# Tuning an antibody Fv against a plant protease inhibitor

The target was a Glu S. griseus protease inhibitor-like protein from flowering plants. Its binding site consisted mostly of loops around a short helical stretch, mixing acidic side chains with proline and several valines.

Target sequence: MACPGKDAWPELVGENGQTAKETIERENPLVTANVALVGSPGTTDFRCDRVRVFVDRDNSVVQVPVIG

Starting Fv: VH: QVQLVESGGGVVRPGRSLRLSCAASGFTIRDNIMNWVRQAPGKGLEWVAYITRGRGKKYYRDSVKGRFTISRDDSKNTLYLQMNSLRTEDTAVYYCARQFYGSYSYSGYSIGLDVWGLGTTVTVSS VL: DIVMTQSPLSLSVTPGEPASISCRSSQSLSLGNGHNFLDWYLQKPGHSPQLLIYLASNRFSGVPDRFSGSGSGTEYTLKISRVEAEDVGVYYCMQFVIIYVTFGQGTKLEIK

Nothing here was made or tested in a laboratory; all structures and outcomes are predictions. Binder residues are labelled HC (heavy chain) or LC (light chain) and numbered sequentially along each chain; unlabelled residues belong to the target.

At the start, the LC covered Pro10 and the valines, while the HC met Glu11, Gly14, Ser60 and the loop around Asp7. Each mutant was built on the current lead, initially this Fv, and compared with it.

## LC Leu31 to Phe and LC Phe37 to Tyr

This mutant ranked worse. LC Leu31 had rested against Gln63, Val64 and Val66, and LC Phe37 against Ala8, Pro10 and the same valines. Larger side chains may have crowded this mostly nonpolar patch, although no reliable binding geometry emerged.

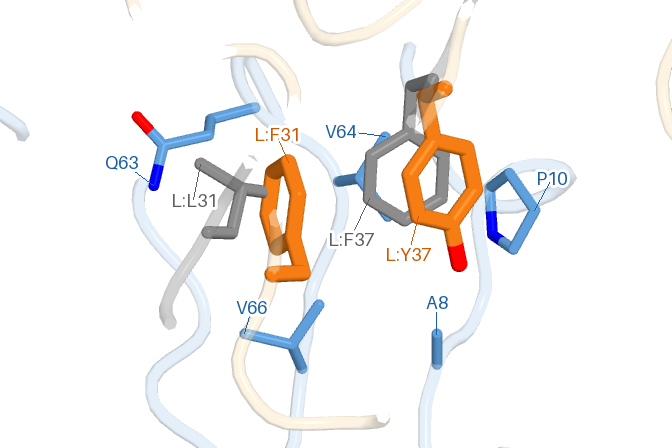
LC Leu31 to Phe and LC Phe37 to Tyr, overlaid on the earlier pose near Pro10, Val64 and Val66 (old side chains gray, new orange, target blue). Throughout, dashed lines are the polar contacts of just the one model drawn; the description keeps to bonds found in a majority of the models.

## HC Arg53 to Tyr and LC Ile99 to Arg

Predicted affinity was lower. HC Arg53 had grazed Glu11, Leu12 and Glu15, while LC Ile99 had packed against Val13, Gly14 and Val62. Placing a charge among those valines was plausibly costly, but the mutant's pose was too uncertain to tell.

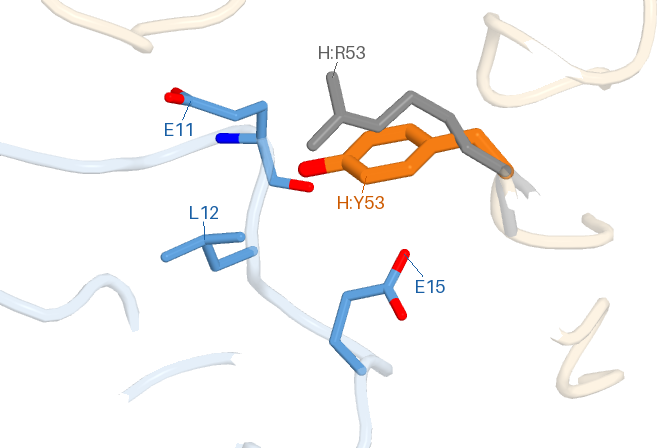
HC Arg53 to Tyr, overlaid on the earlier pose beside Glu11, Leu12 and Glu15.

## HC Arg53 to Gly and LC Ile98 to Glu

The pair gave a poorer predicted binder, with no dependable pose. Both original residues had made only light contact, LC Ile98 with Val13, Val62 and Gln63. Shifting the binder's charge toward negative may have suited the acidic site badly.

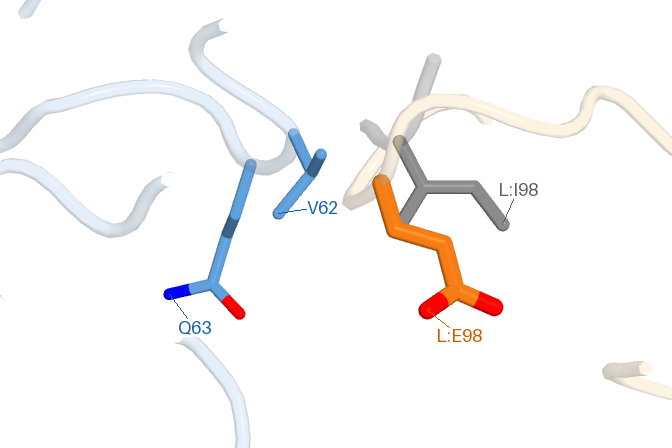
LC Ile98 to Glu near Val62 and Gln63.

## HC Tyr101 to Gly and LC Leu31 to His

These substitutions ranked worse and left the binding geometry unresolved. One removed a ring from Glu11, and the other put a polar group where leucine had met the valines. Either could have been responsible.

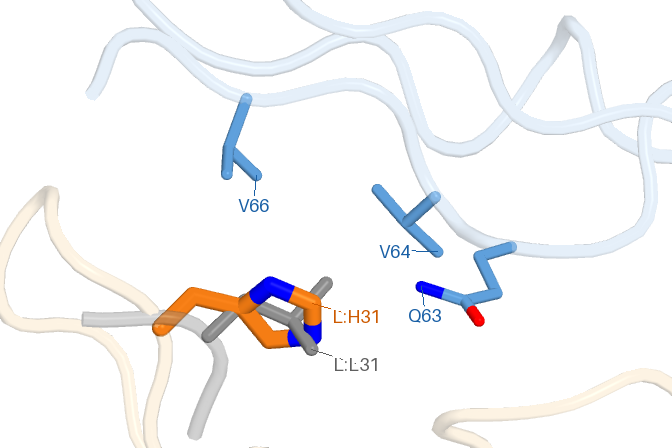
LC Leu31 to His beside Gln63, Val64 and Val66.

## LC Leu31 to Gln and LC Gly32 to Leu

Predicted affinity fell, and the mutant could not be placed confidently. LC Gly32 had only brushed Phe46. Phe, His and Gln at LC 31 had now all accompanied losses, suggesting that leucine fitted the valines well, though none was tried alone.

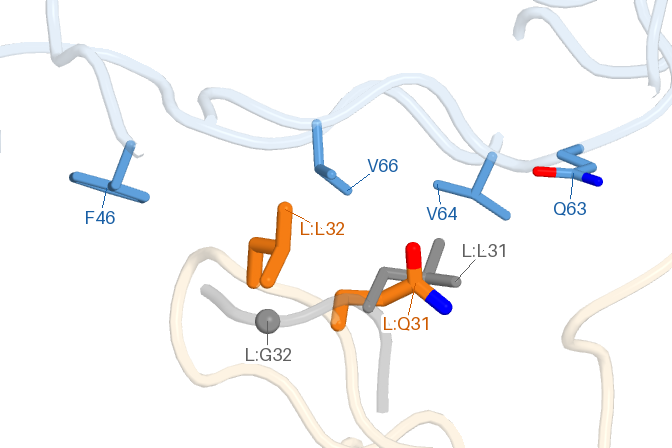
LC Leu31 to Gln and LC Gly32 to Leu near Phe46, Val64 and Val66.

## HC Gly54 to Leu and HC Lys57 to Asp

This mutant ranked better and became the current lead. Where glycine had made no lasting contact, HC Leu54 in CDR-H2 packed against Glu15 and Thr19 and hydrogen-bonded to Glu15 through its backbone. HC Thr52 and HC Arg55 also engaged Glu15. HC Asp57 lost the lysine's bond to Ser60 and brought a like charge near Glu15, so the gain probably came despite it.

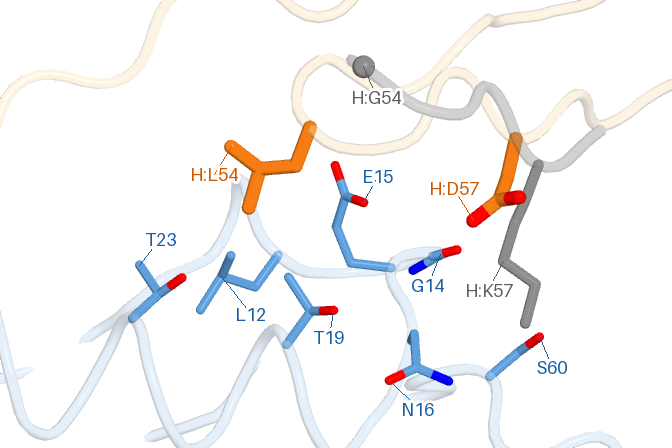
HC Gly54 to Leu and HC Lys57 to Asp around Glu15, Thr19 and Ser60.

## HC Arg53 to Asn and HC Tyr101 to Lys

The result was a poorer predicted binder. HC Lys101 kept contact with Glu11 and formed a salt bridge with Glu27, but left Pro10, while HC 53 lost its backbone bond to Glu15. The new ion pair apparently did not repay the losses.

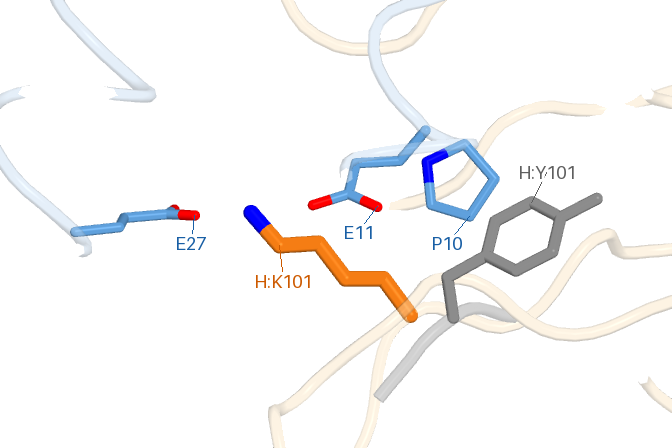
HC Tyr101 to Lys with Pro10, Glu11 and Glu27.

## HC Tyr104 to Glu and HC Ser105 to Arg

The ranking hardly moved, and the current lead stayed. These CDR-H3 residues had merely skimmed Lys6 and Gly5; afterward, only the arginine brushed Lys6. Both probably lay too far out to matter.

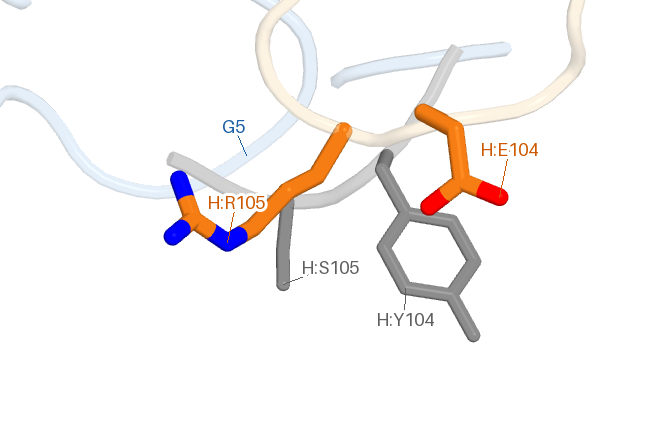
HC Tyr104 to Glu and HC Ser105 to Arg near Gly5.

## HC Asp57 to Arg and LC Asn33 to Ile

Predicted affinity was higher, and both substitutions were kept. HC Arg57 replaced the like-charge pairing with packing against Glu15, and hydrogen-bonded to Ser60 and the backbones of Gly14 and Asp58. LC Ile33 settled against Asp7 and Phe46, which asparagine had scarcely reached. Charge relief and added packing may both have helped.

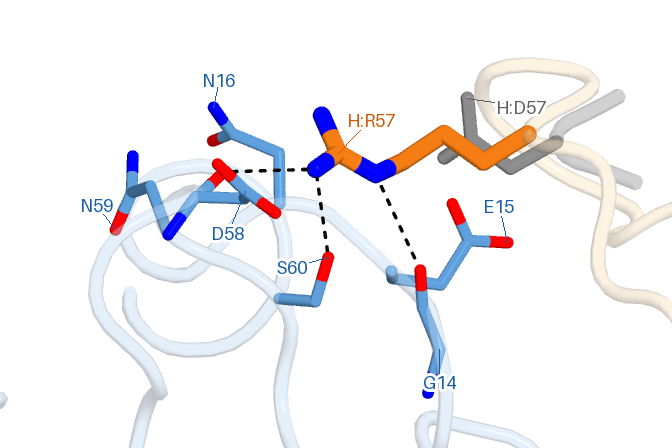
HC Asp57 to Arg among Gly14, Glu15, Asp58 and Ser60.

## HC Tyr101 to Gly and HC Tyr109 to Gly

This mutant ranked about the same and was set aside. HC 101 lost its bond to Glu27 and most contact with Glu11; HC 109 released Lys6, Asp7 and Ala8. Despite their visible contacts, these rings seemed to contribute little overall.

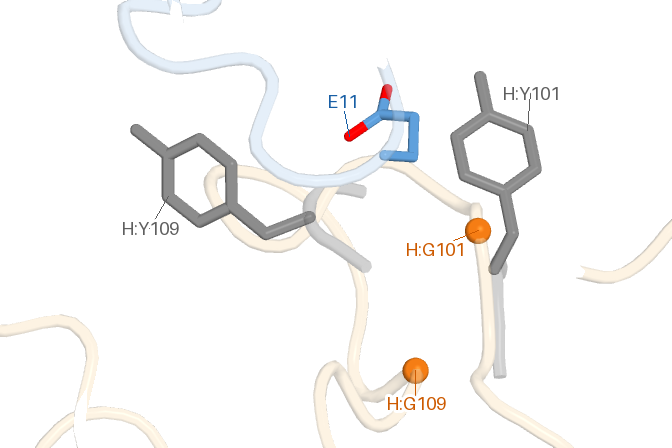
HC Tyr101 to Gly and HC Tyr109 to Gly with Glu11, the old binder overlaid on the new pose.

## HC Arg55 to Lys and HC Tyr109 to Phe

Predicted affinity was essentially unchanged, so neither was kept. HC Lys55 let go of Glu15 and Thr19. HC Phe109, lacking a hydroxyl, lost the Asp7 bond and lay against Ala8 and Pro10. A new bond from HC Tyr50 to the Val13 backbone may have compensated.

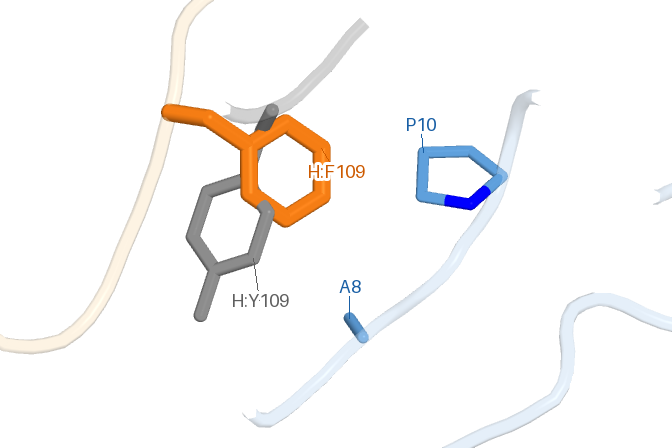
HC Tyr109 to Phe beside Ala8 and Pro10, the old binder overlaid on the new pose.

## HC Arg55 to Leu and HC Tyr59 to Gly

This was a far poorer predicted binder. HC Tyr59's packing and hydrogen bonds with Gly14 and Ser60 vanished, and HC positions 52, 54 and 55 lost their bonds to Glu15. Since losing the HC 55 contacts had been tolerated with lysine, the missing tyrosine was the likelier cause.

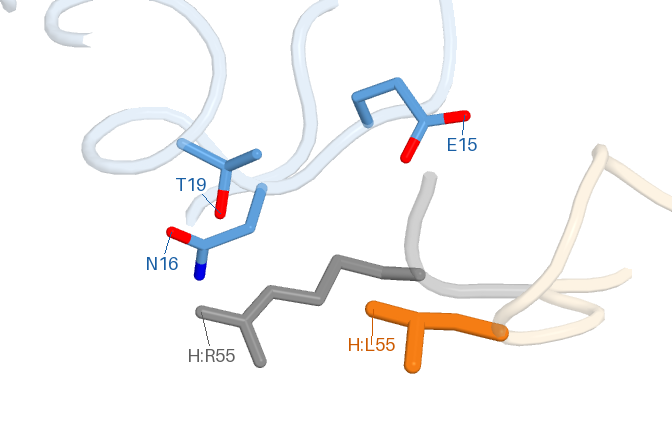
HC Arg55 to Leu near Glu15, Asn16 and Thr19.

## LC Ile33 to Glu and LC His35 to Asn

The mutant ranked roughly level with the current lead, which was retained. LC Glu33 still met Phe46 but left Asp7, and LC Asn35 lost the histidine's bond to Asp7. Holding that aspartate appeared dispensable.

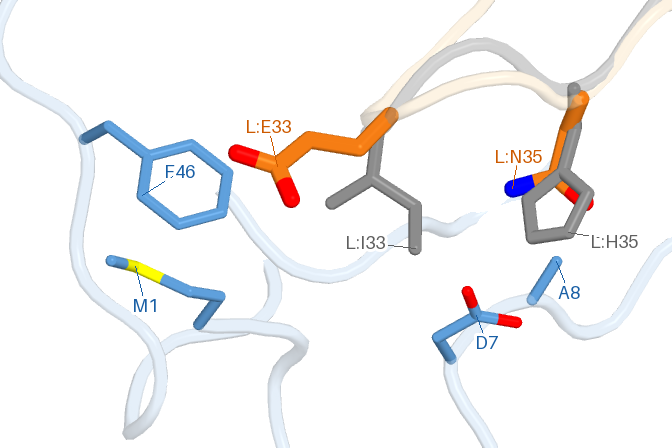
LC Ile33 to Glu and LC His35 to Asn beside Asp7, Ala8 and Phe46.

## HC Ile33 to Arg and HC Tyr106 to Ser

This mutant ranked far better and became the current lead. In CDR-H1, isoleucine had simply leaned on Glu11, whereas HC Arg33 hydrogen-bonded to the backbones of Glu11 and Val13. Arginine's long side chain and multiple donors suit backbone carbonyls. HC 106 made no stable contact before or after, so the arginine probably drove the gain.

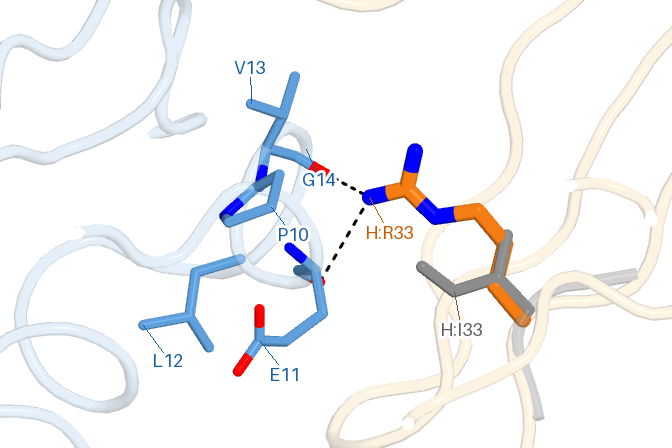
HC Ile33 to Arg along the stretch from Pro10 to Gly14.

## HC Leu54 to Asn and HC Ile111 to Leu

Predicted affinity dropped. HC Leu111 packed more closely against Pro10, but HC Asn54 disengaged from Glu15 and Thr19, and HC Thr52 and HC Arg53 lost their Glu15 bonds. Nonpolar packing at HC 54 may have been steadying the whole loop.

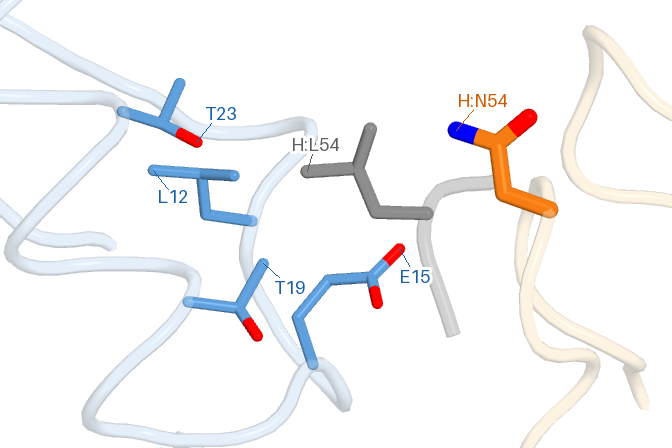
HC Leu54 to Asn near Leu12, Glu15, Thr19 and Thr23.

## HC Thr52 to Gln and HC Ser106 to Arg

The pair ranked far worse. HC Thr52 had fitted against Gly14 and bonded to Glu15. The longer glutamine reached the Glu11 and Val13 backbones instead, and HC Arg53 and HC Leu54 lost their Glu15 bonds. HC Arg106 only grazed Ala2 and Asp7, so disruption of CDR-H2 seemed the main cost.

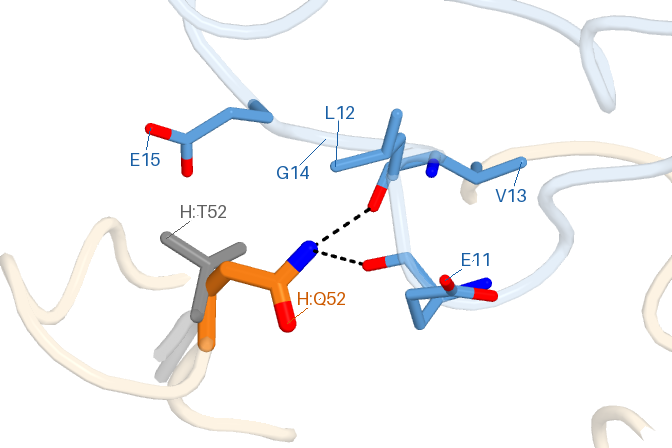
HC Thr52 to Gln along the stretch from Glu11 to Glu15.

## HC Leu54 to Gly and HC Arg57 to Lys

Restoring these starting residues gave a poorer predicted binder. HC Lys57 kept Glu15 and Ser60 but lacked arginine's bonds to the Asp58 and Asn59 backbones. HC Gly54 lost contact, and neighbouring bonds to Glu15 disappeared, again suggesting a loosened loop.

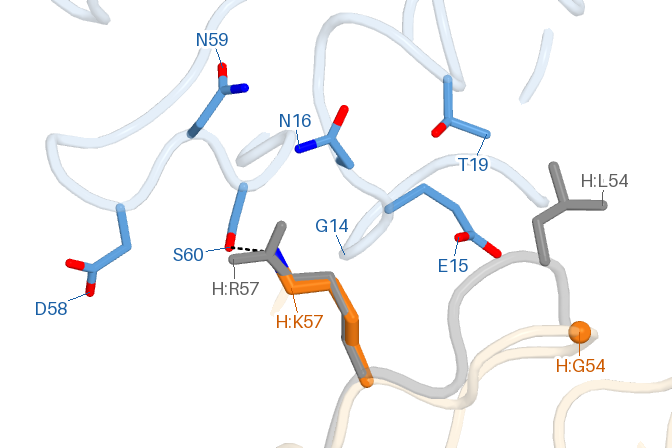
HC Leu54 to Gly and HC Arg57 to Lys around Glu15, Thr19, Asp58 and Ser60.

## HC Leu54 to Thr and HC Gly108 to Pro

Predicted affinity was lower. HC Pro108 gained a backbone bond to Lys6, but HC Thr54 left Glu15 and Thr19, and HC positions 52, 53 and 55 lost their Glu15 bonds. Like asparagine and glycine, threonine apparently offered too little nonpolar reach.

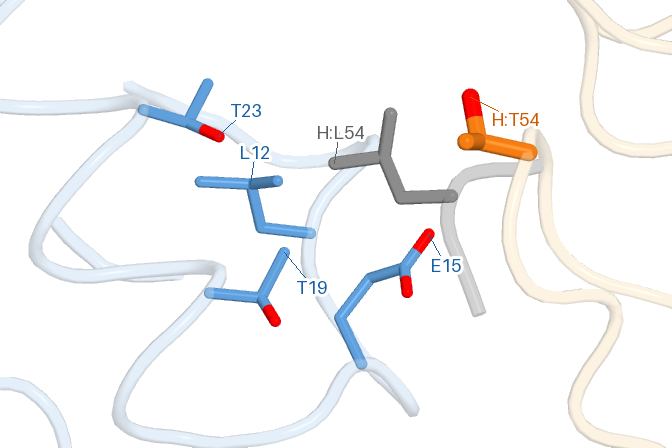
HC Leu54 to Thr near Leu12, Glu15, Thr19 and Thr23.

## The final design and the target's preferences

The best design was the mutant that introduced HC Ile33 to Arg and HC Tyr106 to Ser; it also carried HC Gly54 to Leu, HC Lys57 to Arg and LC Asn33 to Ile. It ranked far better than the start, with a moderately confident predicted interface.

Final Fv: VH: QVQLVESGGGVVRPGRSLRLSCAASGFTIRDNRMNWVRQAPGKGLEWVAYITRLRGRKYYRDSVKGRFTISRDDSKNTLYLQMNSLRTEDTAVYYCARQFYGSYSSSGYSIGLDVWGLGTTVTVSS VL: DIVMTQSPLSLSVTPGEPASISCRSSQSLSLGIGHNFLDWYLQKPGHSPQLLIYLASNRFSGVPDRFSGSGSGTEYTLKISRVEAEDVGVYYCMQFVIIYVTFGQGTKLEIK

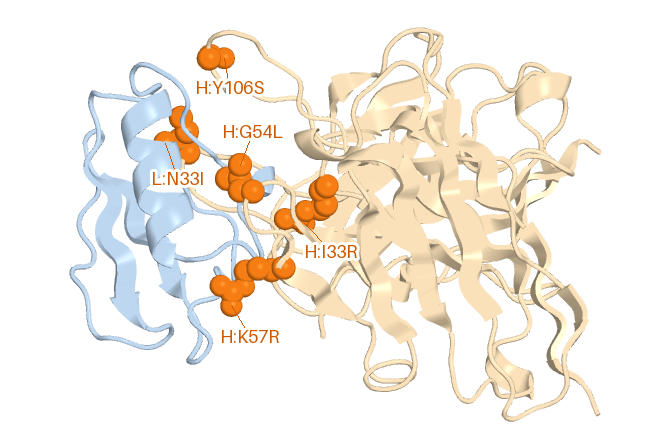
The final complex, with the target pale blue, the binder pale orange and side chains that differ from the start as orange spheres.

Because substitutions came in pairs, individual roles remain inferences. The predictions favored arginine at HC 33 to reach the Glu11 and Val13 backbones, and a CDR-H2 loop gathered around Glu15. That loop did best with a compact hydrogen-bonding threonine at HC 52, nonpolar leucine at HC 54, arginine at HC 57, and tyrosine at HC 59 against Gly14 and Ser60. They also favored keeping hydrophobic LC Leu31, LC Phe37 and LC Ile99 over Pro10 and the valines.

Much of CDR-H3 and the Asp7 contacts tolerated change. The predictions argued against polar or bulkier residues over the valines, replacing HC Arg53, shrinking HC 54 or HC 59, lengthening HC 52, and trading the Glu15 network for new bonds elsewhere.